Side-chain preferences in an antibody Fv designed against a tail fiber assembly protein

The target is the tail fiber assembly protein of a lambdoid prophage from Enterobacteriaceae: MPAVEAAEAQRQSLIDAAMASISLIQLKLQAGRKLTQAETTRLNAVLDYIDAVTATDTSTAPDVIWPELPEA

The starting Fv has these heavy and light variable domains: VH: QVELVQSGAEVKKPGESLKISCKGSGYTFTDYLLGWVRQAPGKGLEWMGIILPKNGDTRYSPSFQGQVTISADKSISTAYLQWSSLKASDTAMYYCARVSGEYESIDFDYWGQGTLVTVSS VL: DIALTQPASVSGSPGQSITISCTGTSSDGGRFEYISWYQQHPGKAPKLMIYEDSKRPSGVSNRFSGSKSGNTASLTISGLQAEDEADYYCSSFEVIKSIQVFGGGTKLTVL

Predicted starting complex, target first:
Amino acid sequence: MPAVEAAEAQRQSLIDAAMASISLIQLKLQAGRKLTQAETTRLNAVLDYIDAVTATDTSTAPDVIWPELPEA
Amino acid sequence: QVELVQSGAEVKKPGESLKISCKGSGYTFTDYLLGWVRQAPGKGLEWMGIILPKNGDTRYSPSFQGQVTISADKSISTAYLQWSSLKASDTAMYYCARVSGEYESIDFDYWGQGTLVTVSS
Amino acid sequence: DIALTQPASVSGSPGQSITISCTGTSSDGGRFEYISWYQQHPGKAPKLMIYEDSKRPSGVSNRFSGSKSGNTASLTISGLQAEDEADYYCSSFEVIKSIQVFGGGTKLTVL
Repeated sequence: MPAVEAAEAQRQSLIDAAMASISLIQLKLQAGRKLTQAETTRLNAVLDYIDAVTATDTSTAPDVIWPELPEA
Repeated sequence: QVELVQSGAEVKKPGESLKISCKGSGYTFTDYLLGWVRQAPGKGLEWMGIILPKNGDTRYSPSFQGQVTISADKSISTAYLQWSSLKASDTAMYYCARVSGEYESIDFDYWGQGTLVTVSS
Repeated sequence: DIALTQPASVSGSPGQSITISCTGTSSDGGRFEYISWYQQHPGKAPKLMIYEDSKRPSGVSNRFSGSKSGNTASLTISGLQAEDEADYYCSSFEVIKSIQVFGGGTKLTVL
């Protein structure tokens, strides 16, 4: 199952990159700061993306179609 | 009164390590994000990264990711910026600055006096 | 690429008003939110002058005003004084990359 293992590694890579893209927003929350409307919209979009990537079926590898992270 | 006091000027050679400090007083150090800002001689301000001293979590500018380490020792209200191997291009003034807790945006409301780092052979 | 672009220099005479611009650009579709402005005199740390586009911290003169329209912010200094001669930087959070960015800086000369 090398193709499935590669697809599952890709899933984790996509999730890690998505989490990194909001890391300063997360630090603000940890500091007890309010988020702006734009920051909240971005956070929710990234979380929705992560949910979609998590739910993607990798048993169809190598023909997996990954969701795309939306731009603002 | 909020105050950020930085360690003194440094003169170093390429390849040497360095750790500079920023001590906060007059506020609850662990409750505020703290940033580091570089200014090369005659040049503009560059954001390097930010730390939450409460838990040590950081976010680096992509330009500085892997180039420096930002850390804090909350028991002595002190943040650090360190290099494992300095380059001549690291010659700059380095500021620490506190992020305001009162605004939605990231704004540096109190600044340290700066630490001049000179790297030359 | 992600940048906040400022003119390199502006000048004015005592008593005049001047405006410094700050324009955000991003080649990857990023968005800048809330613009801040910092003043820096030679050899000194920067000082926050404007936050959230147009608000002044306590202790900052109302001669300093900020505005933003689209991706361009402006700092206006009215009643220009000799001590206003300094470098001015805009700064903003770029939401998509989750990073803080400074503009290149503008040297204000009072003639």

The site comprises a target helix bearing Leu24, Lys28 and Gln30, a loop with Arg33 and Thr36, a second helix with Glu39 and Arg42, and the C-terminus. Numbering is sequential along each chain, and antibody residues are marked heavy or light. All structures and binding outcomes are computed predictions, untested by experiment.

In the first step, incorporating heavy Leu33→Val + heavy Leu52→Tyr is predicted to reduce affinity. Both leucines, in CDR-H1 and CDR-H2 respectively, rest against target Ala31, and the second also meets Gln30. The variant cannot be placed reliably, so a poorer fit to this helix is only an inference. The starting design remains the running best.

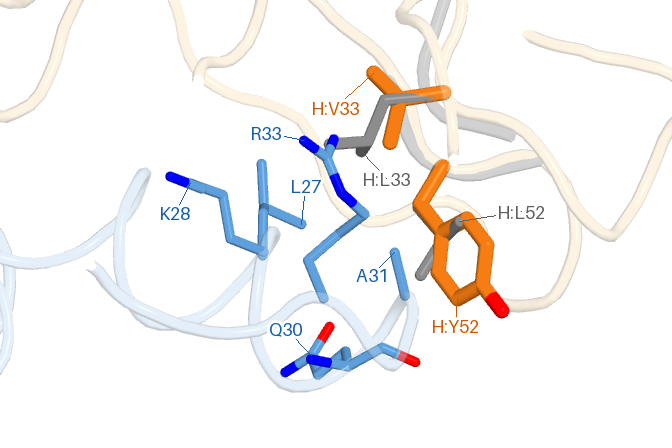
Heavy Leu33→Val + Leu52→Tyr, overlaid on the earlier pose near target Leu27, Gln30 and Ala31, with old side chains gray, new ones orange and target residues blue. Each close-up shows one of several predicted models, with close polar atoms joined by dashes; only those that persist from model to model count as bonds in the text.

The heavy Ser100→Tyr + heavy Gly101→Gln variant is expected to bind on par with the running best. In CDR-H3, the main-chain hydrogen bond to target Arg33 passes from heavy position 100 to 101, while the tyrosine only grazes that arginine. One bond may compensate for the other, and neither mutation is kept.

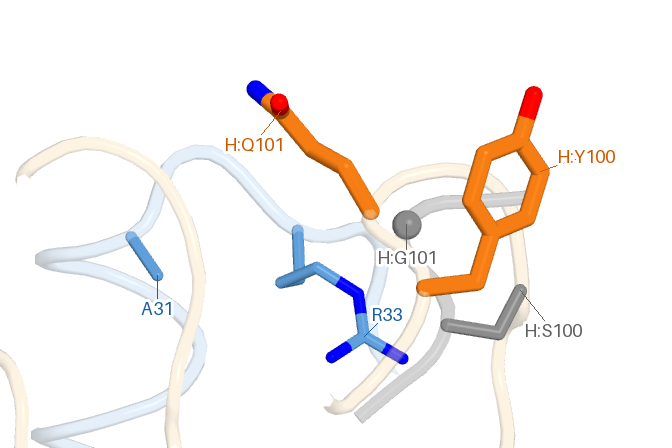
Heavy Ser100→Tyr + Gly101→Gln beside target Ala31 and Arg33.

With light Phe93→Gln + light Val95→Ile, the modelled hold on the target tightens. The glutamine, in CDR-L3, preserves the phenylalanine's packing against target Leu24 and turns its contact with Glu39 into a hydrogen bond. The isoleucine lies against target Arg42, where valine also reached Ala38. An amide plausibly suits the nearby carboxylate better than a ring does, though either mutation could be responsible. This variant becomes the running best.

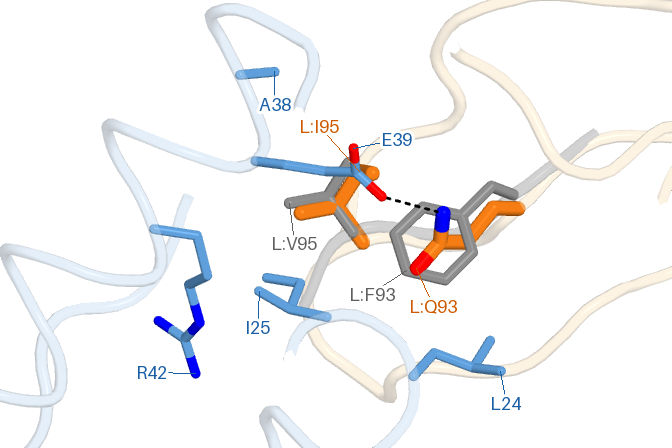
Light Phe93→Gln + Val95→Ile with target Leu24, Ala38, Glu39 and Arg42.

Benchmarked against the running best, the light Ile96→Trp + light Ser98→Phe variant ranks far lower for predicted binding. The isoleucine sits against target Arg42, Glu71 and Ala72, and the serine hydrogen-bonds to the backbone of target Ser23 and Leu24. No dependable pose emerges for the variant, which is discarded. Phenylalanine lacks the serine's hydroxyl, and the two rings may also crowd CDR-L3.

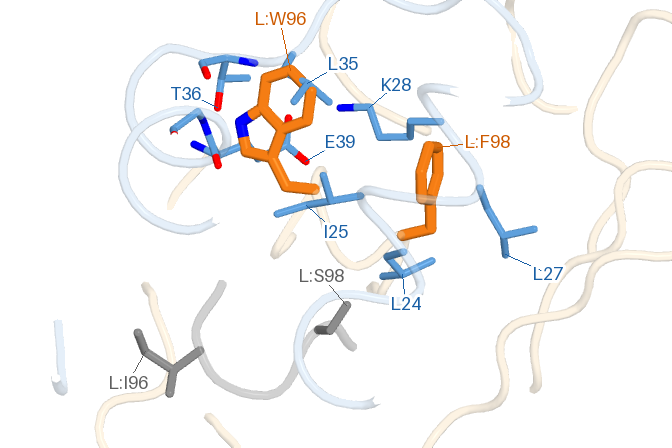
Light Ile96→Trp + Ser98→Phe, overlaid on the earlier pose near target Leu24, Ile25, Lys28 and Glu39.

Incorporating heavy Leu52→Phe + light Lys97→Val is predicted to reduce affinity sharply. The leucine covers target Gln30 and Ala31, whereas the lysine only brushes Ser21, and their replacements cannot be positioned with confidence. Both variants with a ring at heavy position 52 fare poorly, which suggests limited room, although neither isolates that mutation. The running best stands.

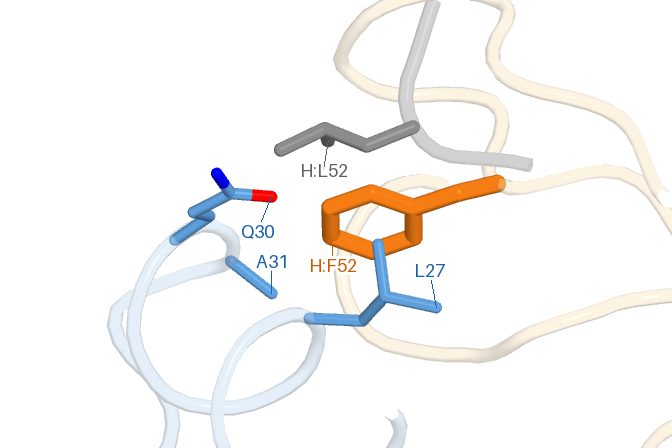
Heavy Leu52→Phe beside target Leu27, Gln30 and Ala31.

The heavy Asp31→Thr + heavy Lys54→Arg variant is expected to bind more weakly than the running best. Threonine, like aspartate, scarcely reaches target Ala31, while arginine converts a glancing contact with target Gln30 into a hydrogen bond to its backbone. Heavy Leu33, however, loses its packing against target Lys28, which may outweigh the added bond. The pair is dropped.

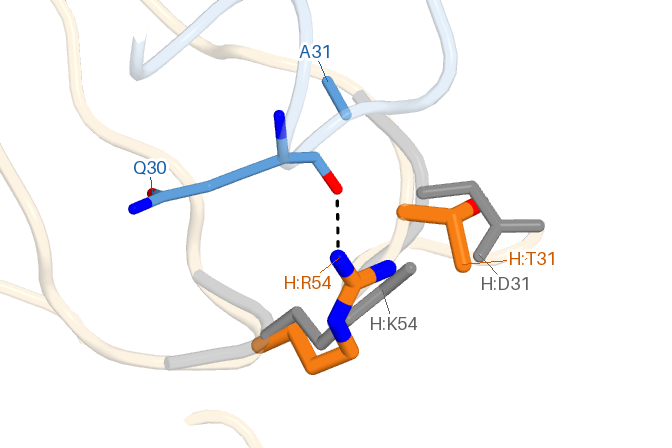
Heavy Asp31→Thr + Lys54→Arg near target Gln30 and Ala31.

With light Arg31→Ile + light Tyr34→Asn, the predicted hold is essentially unchanged. These CDR-L1 mutations give up packing against target Ala72 and Thr36, respectively. Elsewhere, contacts with target Lys28 and Ala38 lapse, and light Ile95 gains one with Glu39. Neither original side chain appears essential, but the variant is not carried forward.

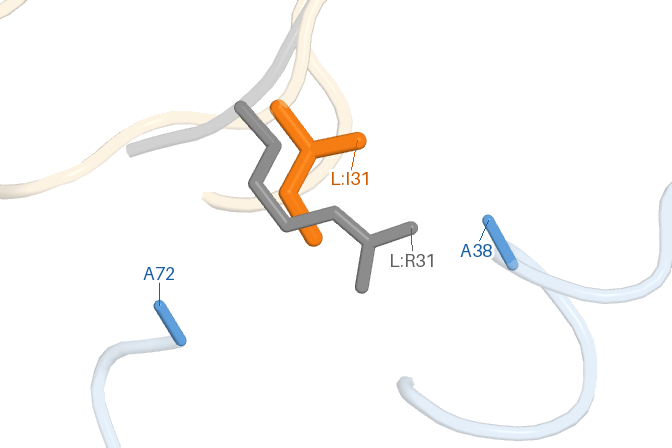
Light Arg31→Ile with target Ala38 and Ala72.

Compared with the running best, the heavy Arg59→Gln + light Glu33→Leu variant ranks lower for computed binding. Glutamine retains the arginine's hydrogen bond to target Ser23 but not its packing against Leu24. Leucine trades the glutamate's bond to target Thr36, and its contacts with Thr36 and Ala38, for a contact with Glu39. Losses on either chain could explain the decline, and both mutations are set aside.

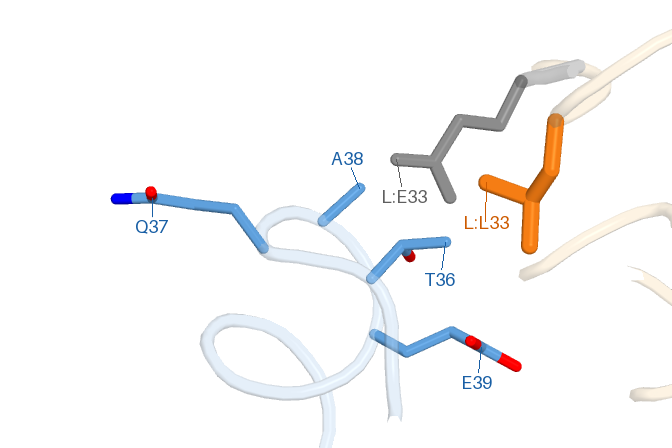
Light Glu33→Leu beside target Thr36, Ala38 and Glu39.

Incorporating heavy Asp57→Asn + light Gln100→Ile is predicted to boost affinity. Asparagine maintains the aspartate's hydrogen bond to target Gln30 without its charge. Isoleucine settles against target Leu24, which the glutamine hardly reached, and light Ser98 gains a bond to the backbone of target Ser21. Better burial of the hydrophobic leucine is a plausible cause. Both mutations enter the running best.

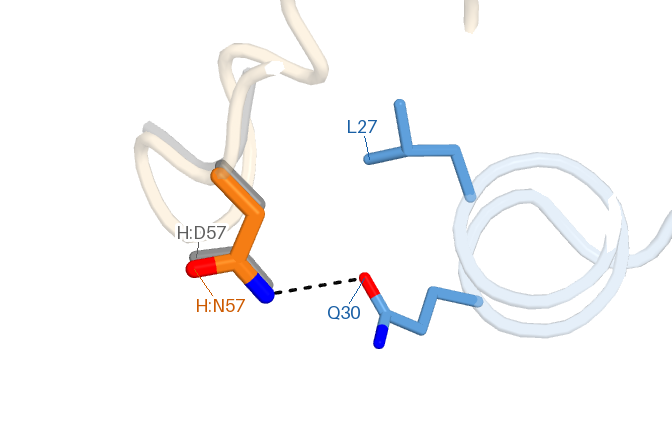
Heavy Asp57→Asn near target Leu27 and Gln30.

The heavy Asn55→Tyr + heavy Asn57→Arg variant is expected to show weaker binding than the running best. Both asparagines hydrogen-bond to target Gln30. Tyrosine merely leans on it, while arginine bonds to target Gln26 and Gln30 and lies along Leu27. The contact of heavy Leu33 with target Lys28 and the bond from light Ser98 to target Ser21 disappear, perhaps because the added bulk shifts the Fv. Neither mutation is retained.

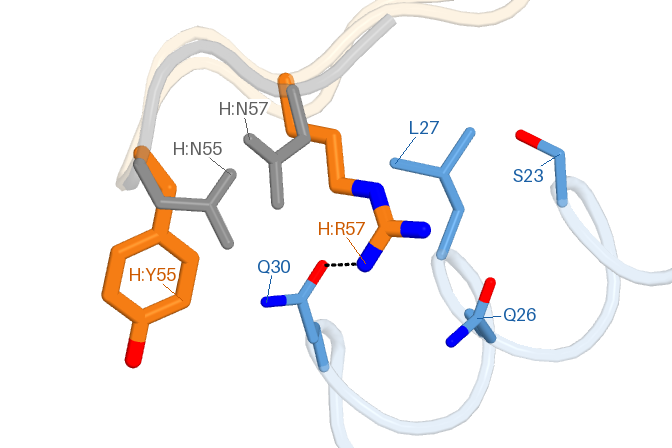
Heavy Asn55→Tyr + Asn57→Arg with target Gln26, Leu27 and Gln30.

With heavy Gly101→Asp + light Gln93→Leu, the modelled hold stays about the same. Aspartate, like glycine, only skims target Arg33. Leucine keeps the glutamine's contact with target Leu24 but forfeits the bond to Glu39, while heavy Ile50 gains packing on that same Leu24. The bond therefore seems dispensable, or replaceable by nonpolar contact. The running best is unchanged.

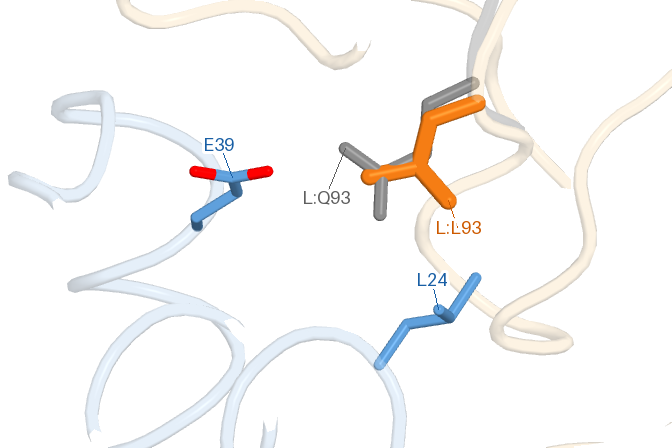
Light Gln93→Leu with target Leu24 and Glu39.

Set against the running best, the heavy Ile106→Lys + light Ile99→Trp variant ranks far lower for predicted binding. Like the isoleucine, lysine contacts target Leu24 and Lys28, but its charge lies near that of Lys28, even as it forms a salt bridge with Glu39. Heavy Ser100 and Tyr103 lose their main-chain bonds to target Arg33, while light position 99 remains marginal to target Leu24. Repulsion may unsettle CDR-H3, although the tryptophan's bulk could contribute. The variant is discarded.

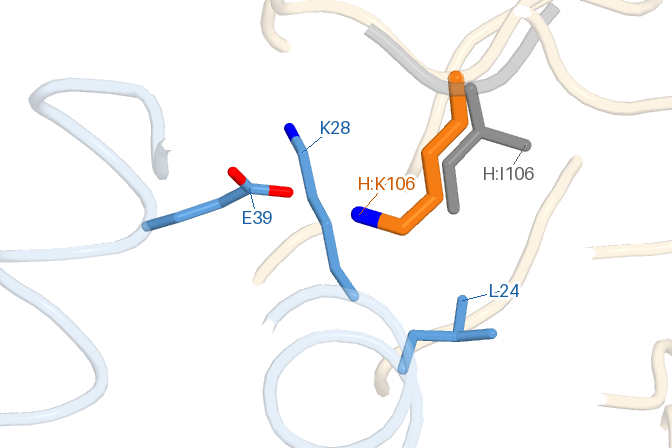
Heavy Ile106→Lys among target Leu24, Lys28 and Glu39.

Incorporating heavy Asn55→Ile + heavy Gly101→Ala is not predicted to alter affinity appreciably. Isoleucine replaces the hydrogen bond to target Gln30 with packing, and alanine makes fuller contact with target Arg33 than glycine does. These nonpolar contacts may offset the lost bond, and the running best stays in place.

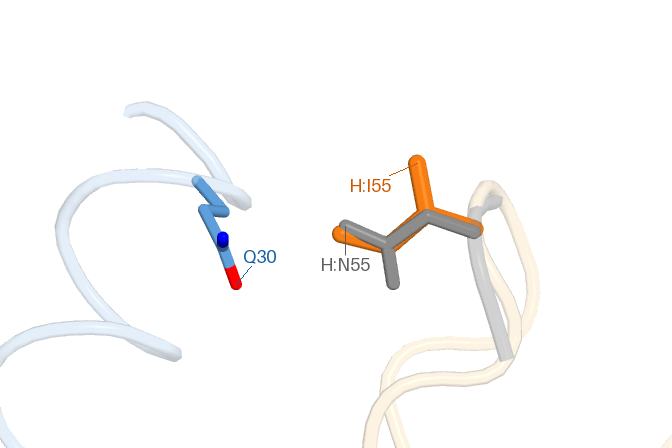
Heavy Asn55→Ile beside target Gln30.

The heavy Gly101→Ser + light Glu33→Asp variant is expected to bind more strongly than the running best. Serine, like glycine, hardly engages target Arg33. Aspartate preserves the glutamate's hydrogen bond and packing with target Thr36, but sits close to the similarly charged Glu39, and light Ser98 loses its bond to target Ser21. The contacts do not explain the gain. This variant becomes the running best.

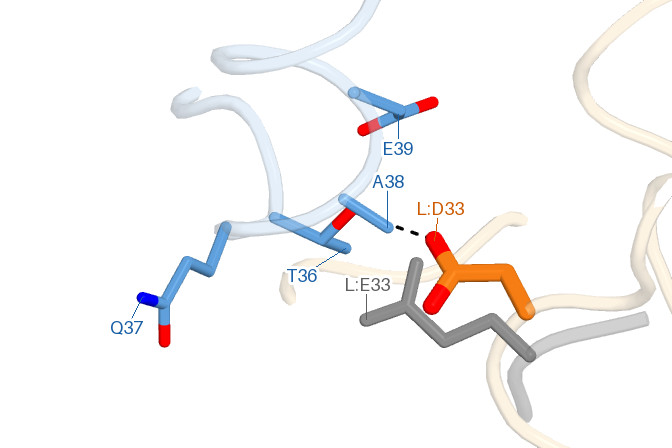
Light Glu33→Asp near target Thr36, Ala38 and Glu39.

With heavy Ser100→Ala + heavy Ser101→Gly, the computed hold is much as before. Alanine keeps the main-chain bond to target Arg33, and glycine forms another where serine made only slight contact. Such bonds need no hydroxyl, which may explain the tolerance. The result hints that light Asp33 mattered more in the preceding step, but both serines stay in the running best.

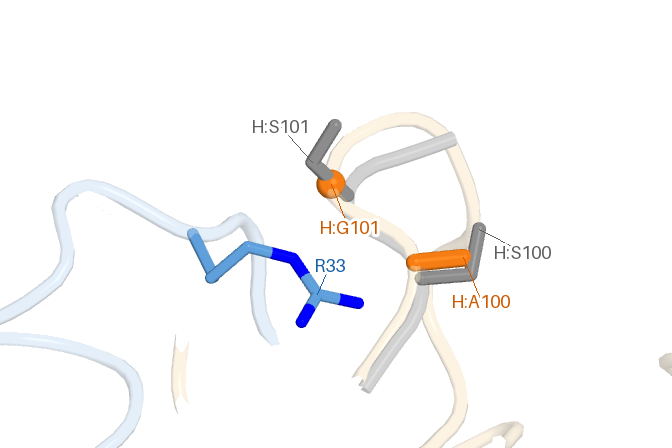
Heavy Ser100→Ala + Ser101→Gly beside target Arg33.

Benchmarked against the running best, the heavy Tyr103→Phe + light Ile99→Thr variant ranks about equally for predicted binding. Phenylalanine bonds to target Arg33 through its main chain just as tyrosine does, and threonine, like isoleucine, stays at the fringe of target Leu24. Neither mutation seems to remove an important group, and neither is adopted.

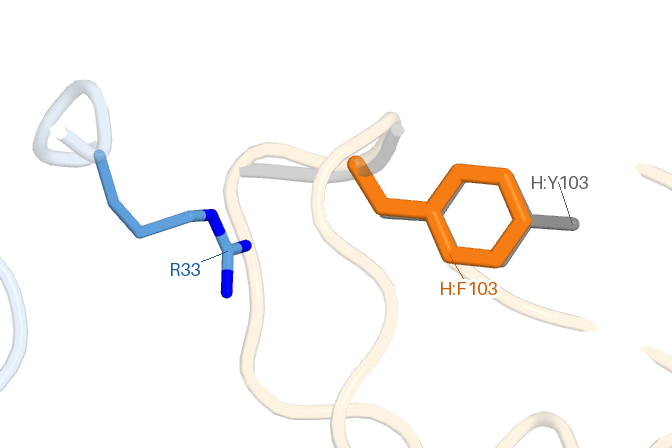
Heavy Tyr103→Phe with target Arg33.

Incorporating light Asp33→Arg + light Ser98→Met is predicted to reduce affinity greatly. Arginine abandons the bond to target Thr36 and rests on Ala38. Methionine spreads across target Leu24, Ile25, Glu39 and Arg42 but lacks the serine's bonds to the target backbone, and light Ile100 loses its packing on target Leu24. Broader contact apparently cannot make up for these losses, so the pair is dropped.

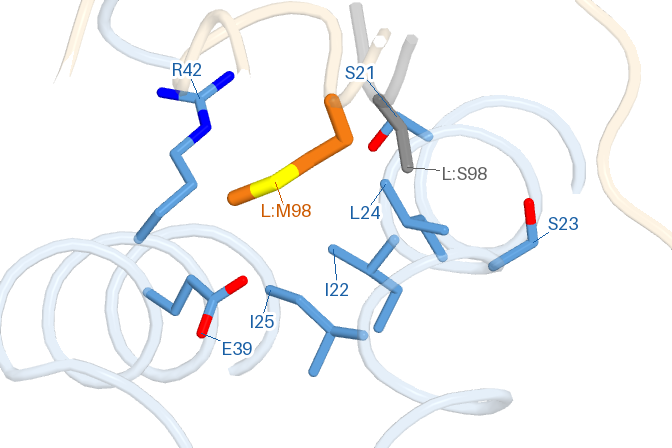
Light Ser98→Met among target Ser23, Leu24, Ile25, Glu39 and Arg42.

The heavy Asn57→Asp + light Arg31→Ser variant is expected to bind on par with the running best, and is not kept. Aspartate bonds to target Gln30 as asparagine does, and serine grazes target Ala72 where arginine had no persistent contact. Tolerance of this reversal suggests, without proving, that light Ile100 supplied the gain when it arrived with heavy Asn57.

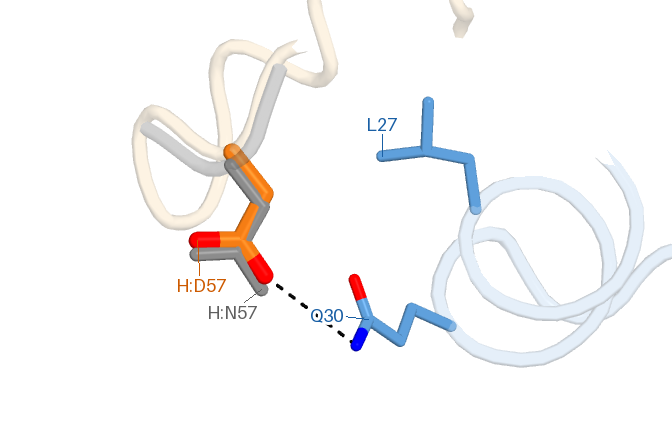
Heavy Asn57→Asp near target Leu27 and Gln30.

The best design overall carries heavy Asp57→Asn + Gly101→Ser and light Glu33→Asp + Phe93→Gln + Val95→Ile + Gln100→Ile. It ranks far above the starting design for predicted binding, and its interface is modelled with confidence.

Its sequence is: VH: QVELVQSGAEVKKPGESLKISCKGSGYTFTDYLLGWVRQAPGKGLEWMGIILPKNGNTRYSPSFQGQVTISADKSISTAYLQWSSLKASDTAMYYCARVSSEYESIDFDYWGQGTLVTVSS VL: DIALTQPASVSGSPGQSITISCTGTSSDGGRFDYISWYQQHPGKAPKLMIYEDSKRPSGVSNRFSGSKSGNTASLTISGLQAEDEADYYCSSQEIIKSIIVFGGGTKLTVL

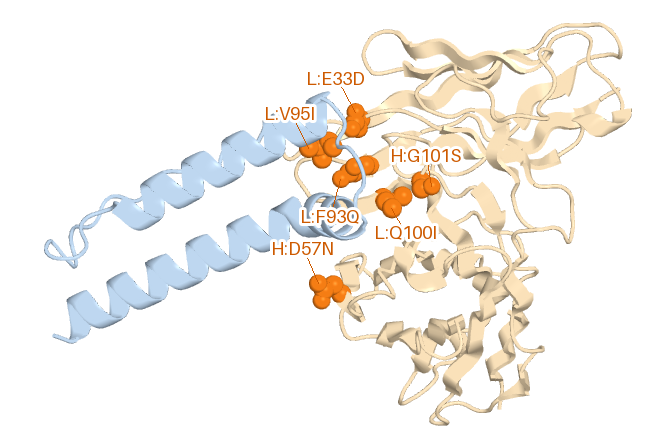
The final complex, with the target pale blue, the binder pale orange and side chains that differ from the start as orange spheres.

Because the mutations come in pairs, preferences at single positions remain inferences. The predictions favor nonpolar cover for target Leu24, supplied by heavy Trp47, heavy Ile106 and light Ile100, with glutamine or leucine at light position 93. They also favor leucines at heavy positions 33 and 52 along the same helix, and isoleucines at light positions 95 and 96 against target Arg42.

The favored polar partners are short: light Ser98 for the backbone of target Ser23 and Leu24, light Asp33 for target Thr36, and asparagine or aspartate at heavy position 57 for target Gln30. CDR-H3 engages target Arg33 through its main chain, and heavy positions 100, 101 and 103 tolerate different side chains. The predictions argue against aromatic rings at heavy position 52, larger residues at light positions 96 and 98, leucine or arginine at light position 33, and a positive charge at heavy position 106 beside target Lys28.